Student: The starting design is a 78-residue minibinder: SPKERRLVRRLRRLARRLRALFNAGDNDNAELAIDLAFYIVDKLSKYDGRRARRFKREVEKIKRKLEAQEAAERRANQ

Its target is the bacterial septation protein SpoVG: MQITEVKVLPVNGDERLKAFVSIKLDACFVVRDMKIIQGNNGLFVAMPAKKMKDGTYRDLIHPLDQQTREMVEGLVLDEYKKVTSENVKKFSVVEGTQSKHVATV

Computed backbone of the complex, before any changes:
């Protein structure tokens, strides 16, 4: 099983919810409703989950072993770092003197 | 309030981007933009529930169109 795509959309201004995430497996299966969450010991990737009546969450899609979980988290968090570095650049340009450069979309 | 105005501005910008992503067929980024839109709508509801419900309905319309487009694409890939 290969992670063939990782998409990350950062959330600004939230202490705990840092991003919405989706991934593709073998270019033919998509997993949506993943999130990056700020935990007490750093960022982690939350799997798609259903909220139960008792307020707890039950994962609907999740890795079956630790090696797979670590691979998925590594790829997702690496993409988050890349995207947030690029967003800082774009954010500075947009919020400054409000000049949009044509070459950057 | 300044916070309400910022949330509305974010939603309007996001709505334009979402329509562009949908029209470009960029379904994965469109789905993520929908998730963010619902998140911002939830924040807005604390300041102006009526406006938040209007934005929510618009996001739901686009979401339904996207789901139909994705389903059609799955059938075409058989």
């Amino acid at each position: 099983m290969q992670i063939t795509e990782v998409k990350v959309l950062p959330v600004n201004g939230d202490e705990r919810l840092k991003a919405f995430v989706s991934i593709k497996l073998d270019a033919c299966f998509v997993v949506r409703d993943m999130k990056i969450i700020q935990g007490n010991n750093g960022l982690f990737v939350a799997m798609p989950a259903k909220k139960m009546k008792d307020g707890t969450y039950r994962d609907l899609i999740h890795p079956l072993d630790q090696q797979t979980r670590e691979m998925v988290e590594g790829l997702v968090l690496d993409e988050y770092k890349k995207v947030t570095s690029e967003n800082v650049k774009k954010f500075s340009v947009v919020e400054g003197t409000q000049s949009k450069h044509v070459a950057t979309v | 309030s300044p916070k309400e105005r910022r949330l509305v501005r974010r939603l309007r910008r996001l709505a334009r981007r979402l329509r562009a992503l949908f029209n470009a067929g960029d379904n994965d980024n469109a789905e993520l933009a929908i998730d963010l839109a619902f998140y911002i709508v939830d924040k807005l509801s604390k300041y102006d529930g009526r406006r938040a419900r209007r934005f929510k309905r618009e996001v739901e319309k686009i979401k339904r169109k996207l789901e139909a487009q994705e389903a059609a694409e799955r059938r075409a890939n058989q």

How does the binder sit?

Tutor: Every structure and binding outcome here comes from computation rather than experiment. Helix 2 lies against the target's strands, with binder Leu32, Leu36 and Tyr39 covering a hydrophobic patch around target Leu9, Val11 and Phe20. Salt bridges flank it, while binder Asp28 and Asp35 sit near like charges, target Glu5 and Asp33.

Student: Taking this as the parent sequence, what do Glu31Lys and Tyr39Lys do?

Tutor: Predicted affinity falls sharply, and no reliable pose emerges. Glu31 pairs with target Arg32 and Tyr39 covers hydrophobic residues, so lysine could suit either site poorly.

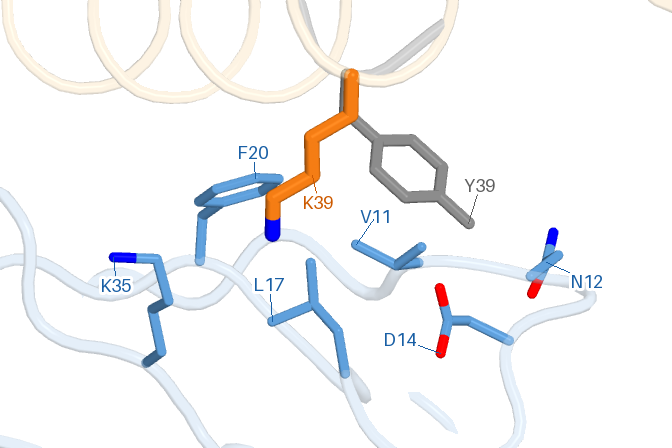
Tyr39Lys overlaid on the parent pose, with the old side chain gray, the new orange, and target residues including Asp14 and Phe20 blue. In every panel, a dashed line is a polar contact in that particular model; the text follows the consensus of the predictions, so the two can differ.

Student: And Asp28Glu with Asp35Gln?

Tutor: They are predicted to strengthen binding, giving a new parent sequence. The longer Glu28 leaves target Glu5 and switches its salt bridge from target Lys24 to Arg32. Neutral Gln35 still rests on target Phe20. Both mutations may relieve repulsion.

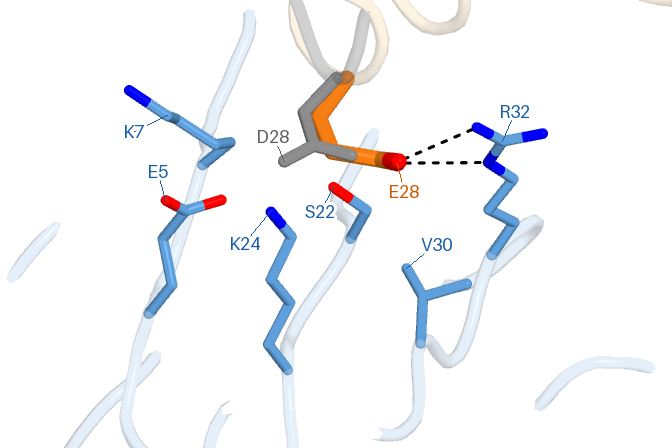
Asp28Glu among target Glu5, Lys24 and Arg32.

Student: What about Asn29Thr and Gln35Arg?

Tutor: Predicted affinity rises, and both carry forward. Thr29 turns simple contact with target Lys7 into a hydrogen bond. Arg35 stays against target Phe20 and adds a salt bridge to target Asp33, complementing a charge that originally faced another acid.

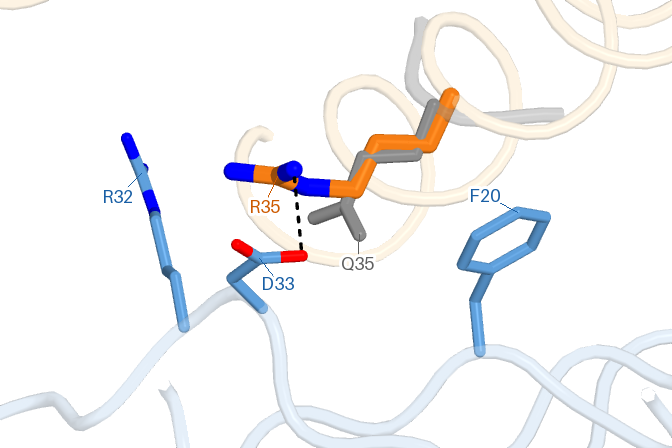
Gln35Arg beside target Phe20 and Asp33.

Student: Tyr39His with Glu70Ile?

Tutor: This design is predicted to destabilize the complex greatly. His39 keeps the hydrogen bond to target Asp14 but no longer reaches target Val11. In helix 3, Ile70 gives up a salt bridge to target Arg32. Either loss could matter.

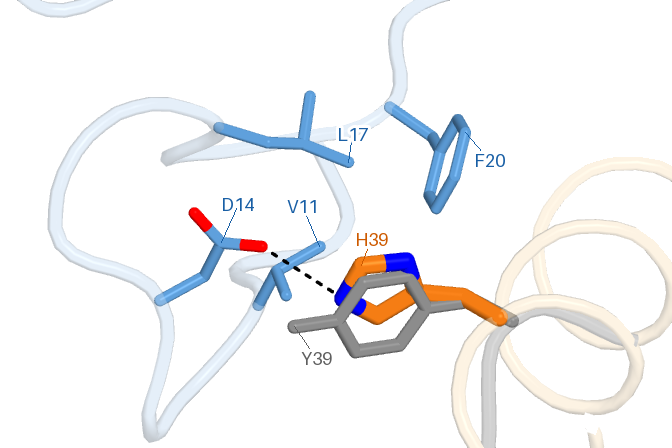
Tyr39His near target Val11, Asp14 and Phe20.

Student: How do Arg17Lys and Leu32Met fare?

Tutor: They are predicted to weaken binding. Position 17 loses its faint contact with the target's tail, and Thr29 loses its hydrogen bond. Met32 touches the same residues as leucine, so its role is unclear.

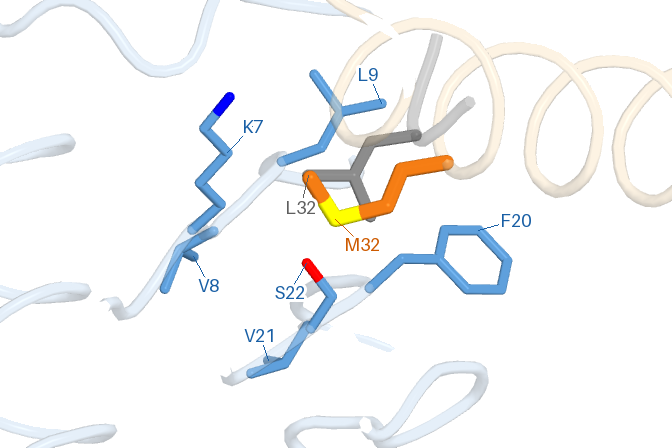
Leu32Met among target Lys7, Leu9, Phe20 and Val21.

Student: And Glu28Ile with Leu32Tyr?

Tutor: Predicted affinity drops steeply, leaving the binder's placement uncertain. Isoleucine cannot keep Glu28's salt bridge, and tyrosine may be too bulky for Leu32's place against the strands.

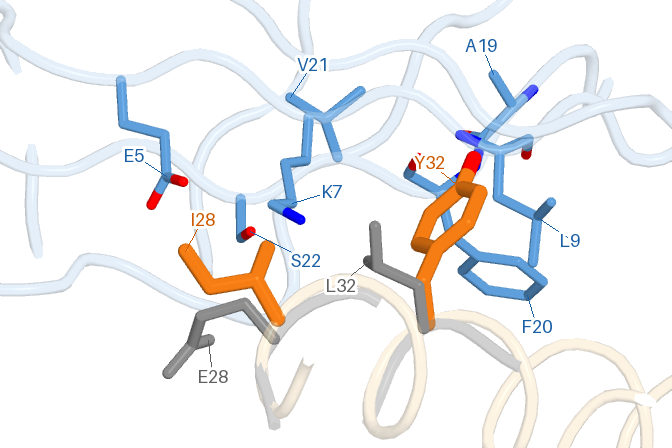
Leu32Tyr and Glu28Ile overlaid on the parent pose, near target Lys7, Leu9 and Phe20.

Student: What happens with Glu28Arg and Lys43Leu?

Tutor: They are predicted to be severely damaging, again without a dependable pose. Arg28 would put a positive charge near target Lys7, Lys24 and Arg32. Lys43 only grazes target Asp14 in this parent, so repulsion at 28 seems the likelier cause.

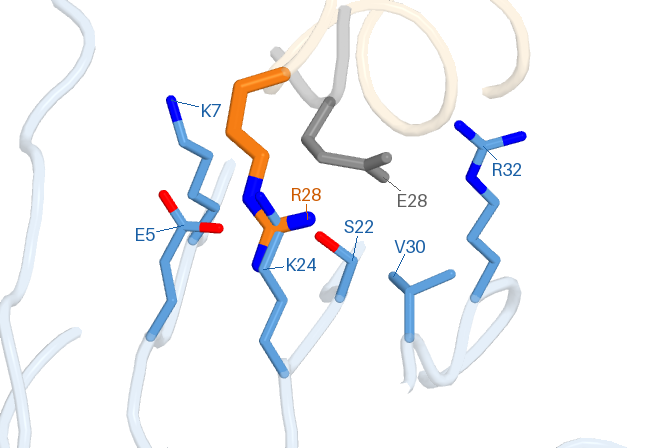
Glu28Arg overlaid on the parent pose, beside target Lys7, Lys24 and Arg32.

Student: Arg17Tyr with Thr29Glu?

Tutor: This pair is predicted to be advantageous and joins the parent sequence. In helix 1, Tyr17 settles against target Val105, which arginine only brushes. Glu29 loses threonine's hydrogen bond, though its charge may suit nearby target Lys7. Neither mutation can be credited alone.

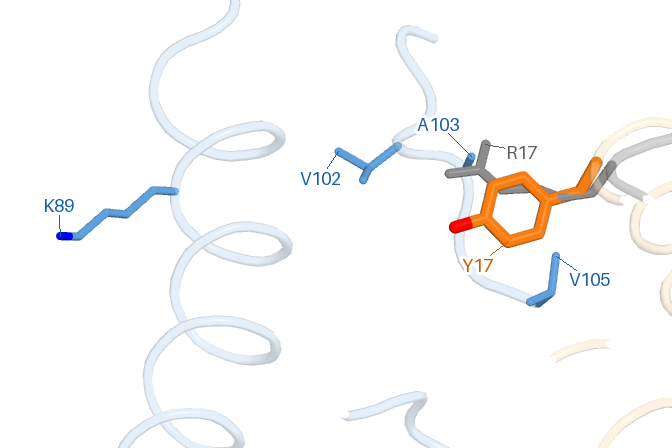
Arg17Tyr near target Val102, Ala103 and Val105.

Student: What about Glu31Trp and Ala33Leu?

Tutor: They are predicted to weaken binding greatly. Trp31 still lies against target Arg32, without a complementary charge. Leu33 gains packing on target Leu9, but binder Arg10 and Leu36 lose contact with target Val11, suggesting that the added bulk disturbs the fit.

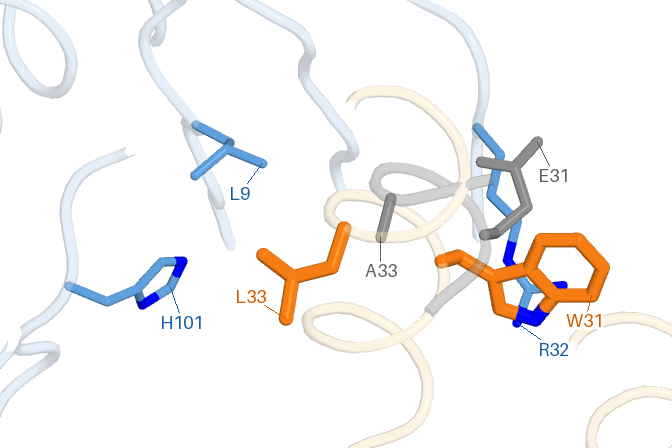
Glu31Trp and Ala33Leu with target Leu9 and Arg32.

Student: And Arg13Gln with Glu31Pro?

Tutor: Predicted affinity plunges, and no convincing complex forms. Arg13 only skims the target's tail, so I suspect the proline, which lacks the backbone hydrogen that a helix needs.

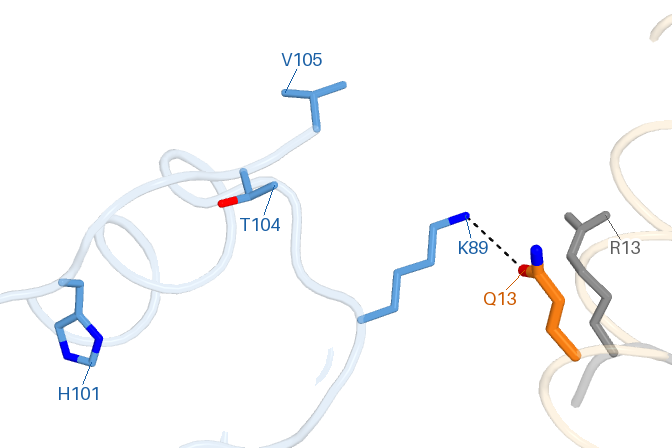
Arg13Gln overlaid on the parent pose, near target Thr104 and Val105.

Student: How about Glu31Asn and Lys43Ala?

Tutor: The mutations are predicted to destabilize the complex. Asn31 remains against target Arg32 but is neutral, and Ala43 removes the salt bridge this parent makes with target Asp14. Both plausibly cost electrostatic attraction.

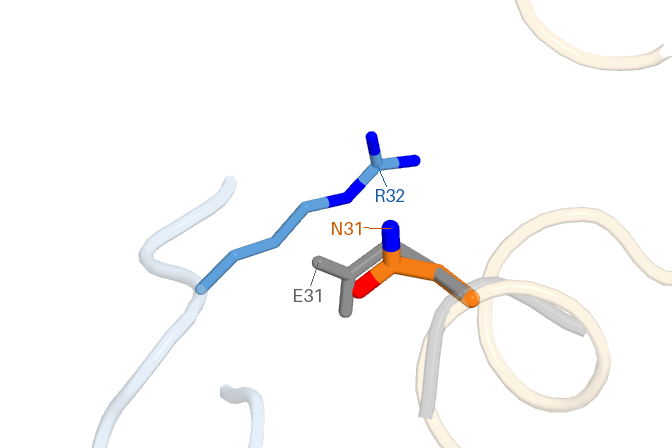
Glu31Asn beside target Arg32.

Student: Leu14Val with Tyr39His?

Tutor: Predicted affinity falls. The shorter Val14 hardly reaches target Val105, and His39 again misses target Val11 while keeping its hydrogen bond. Binder Arg10 also loses its bonds to the backbone of both target residues. Reach seems to matter.

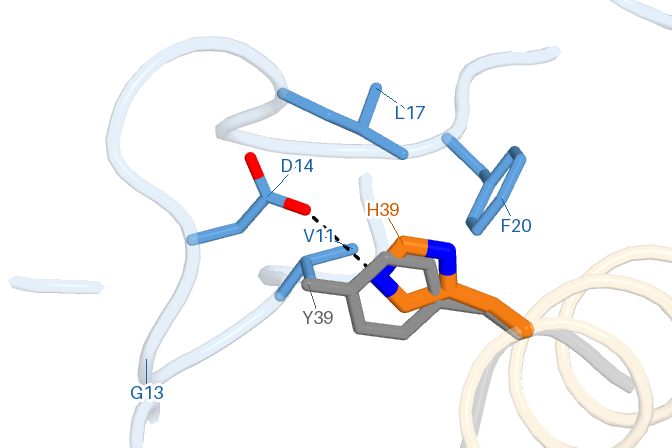
Tyr39His among target Val11, Asp14 and Leu17.

Student: What do Arg35Lys and Tyr39Ala do?

Tutor: They are predicted to be very damaging, with no trustworthy pose. Lysine preserves the charge at 35, whereas alanine removes Tyr39's ring and hydrogen bond, probably the greater loss.

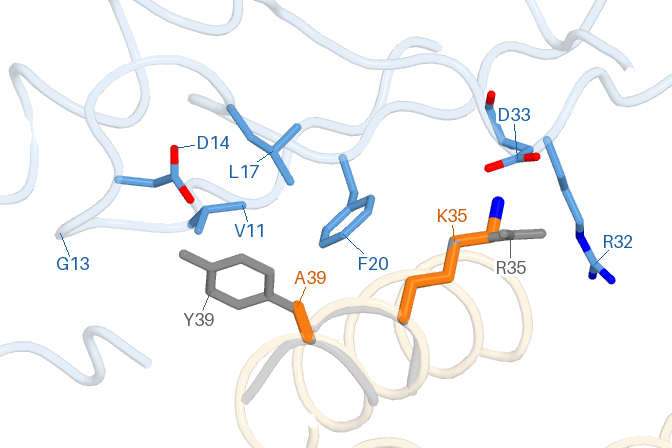
Tyr39Ala and Arg35Lys overlaid on the parent pose, near target Asp14, Phe20 and Asp33.

Student: And Asp26Glu with Lys43Arg?

Tutor: Binding is predicted to weaken, although both charges are conserved. Arg43 still pairs with target Asp14, but Glu26, in a binder loop, loses the salt bridge to target Lys7. Side-chain length may matter there.

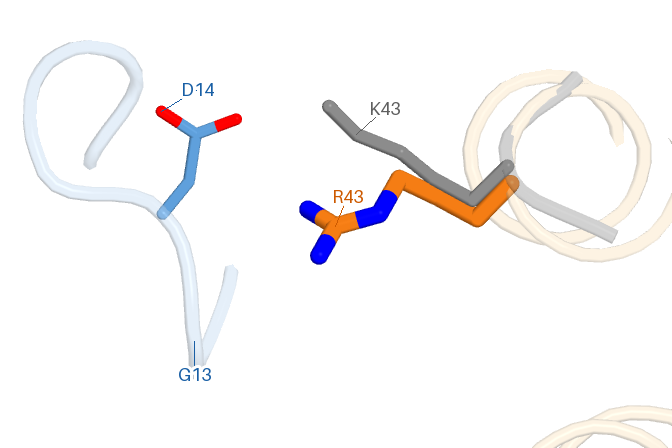
Lys43Arg beside target Gly13 and Asp14.

Student: Tyr17Phe with Leu36Phe?

Tutor: There is a large fall in predicted affinity. Both keep their contacts, with Phe17 adding target Phe91 and Phe36 adding target Val93. However, binder Arg10, Leu14 and Asp26 lose interactions, perhaps because the larger residue at 36 shifts the fit.

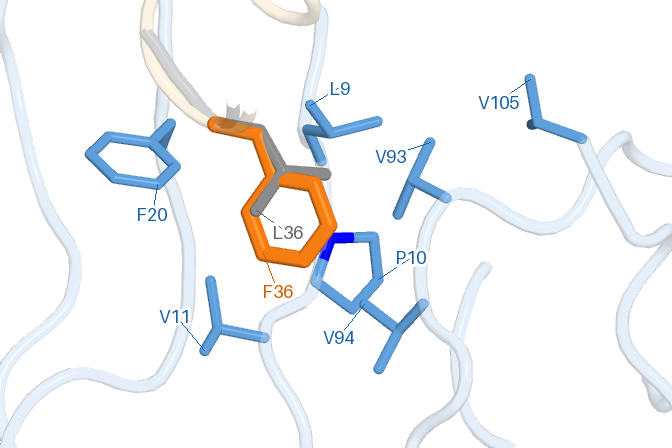
Leu36Phe among target Leu9, Val11, Phe20 and Val93.

Student: What about Glu31Trp and Arg35Phe?

Tutor: Together they are predicted to destabilize the complex severely. Both rings contact the target, but the salt bridge to target Asp33 disappears, as does the negative charge beside target Arg32. Packing apparently cannot replace charge pairing here.

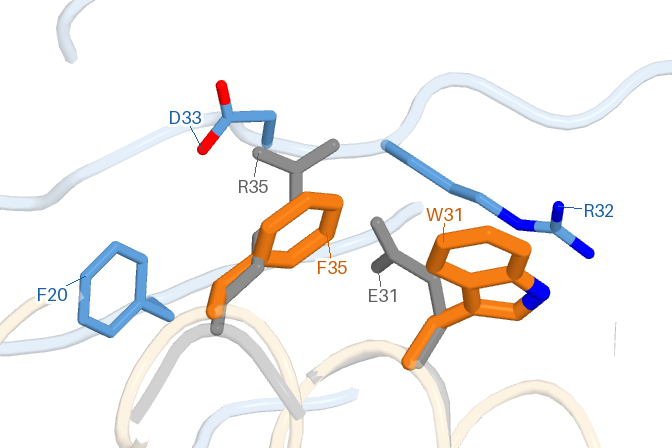
Arg35Phe and Glu31Trp with target Phe20, Arg32 and Asp33.

Student: Which design comes out best?

Tutor: The one carrying Arg17Tyr, Asp28Glu, Asn29Glu and Asp35Arg relative to the start. Its predicted binding is far stronger than the starting design's, and its interface is modelled confidently: SPKERRLVRRLRRLARYLRALFNAGDNEEAELAIRLAFYIVDKLSKYDGRRARRFKREVEKIKRKLEAQEAAERRANQ

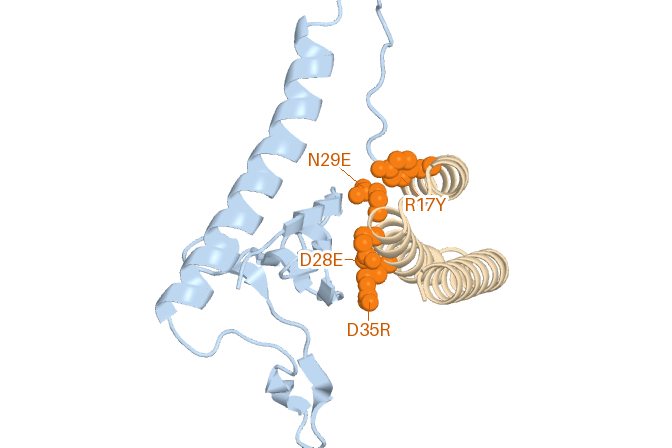
The final complex, with the target pale blue, the binder pale orange and side chains changed from the start as orange spheres.

Student: So what does this target want from a binder?

Tutor: The predictions favor a closely fitted hydrophobic center, with binder Leu32 and Leu36 over target Leu9 and Phe20. Tyr39 extends it, covering target Val11 while hydrogen bonding to target Asp14.

Around that center they favor complementary charges. Binder Asp26, Glu28, Glu31 and Glu70 face target Lys7, Lys24 and Arg32, while binder Arg35 and Lys43 pair with target Asp33 and Asp14. From helix 1, Leu14 and Tyr17 meet target Val105, and binder Arg10 bonds to the target's backbone.

The mutations come in pairs, so individual roles are inferred. Still, the predictions argue against aromatic bulk at binder positions 31, 32 and 36, replacing Tyr39, putting proline in helix 2, and removing or reversing the matched charges.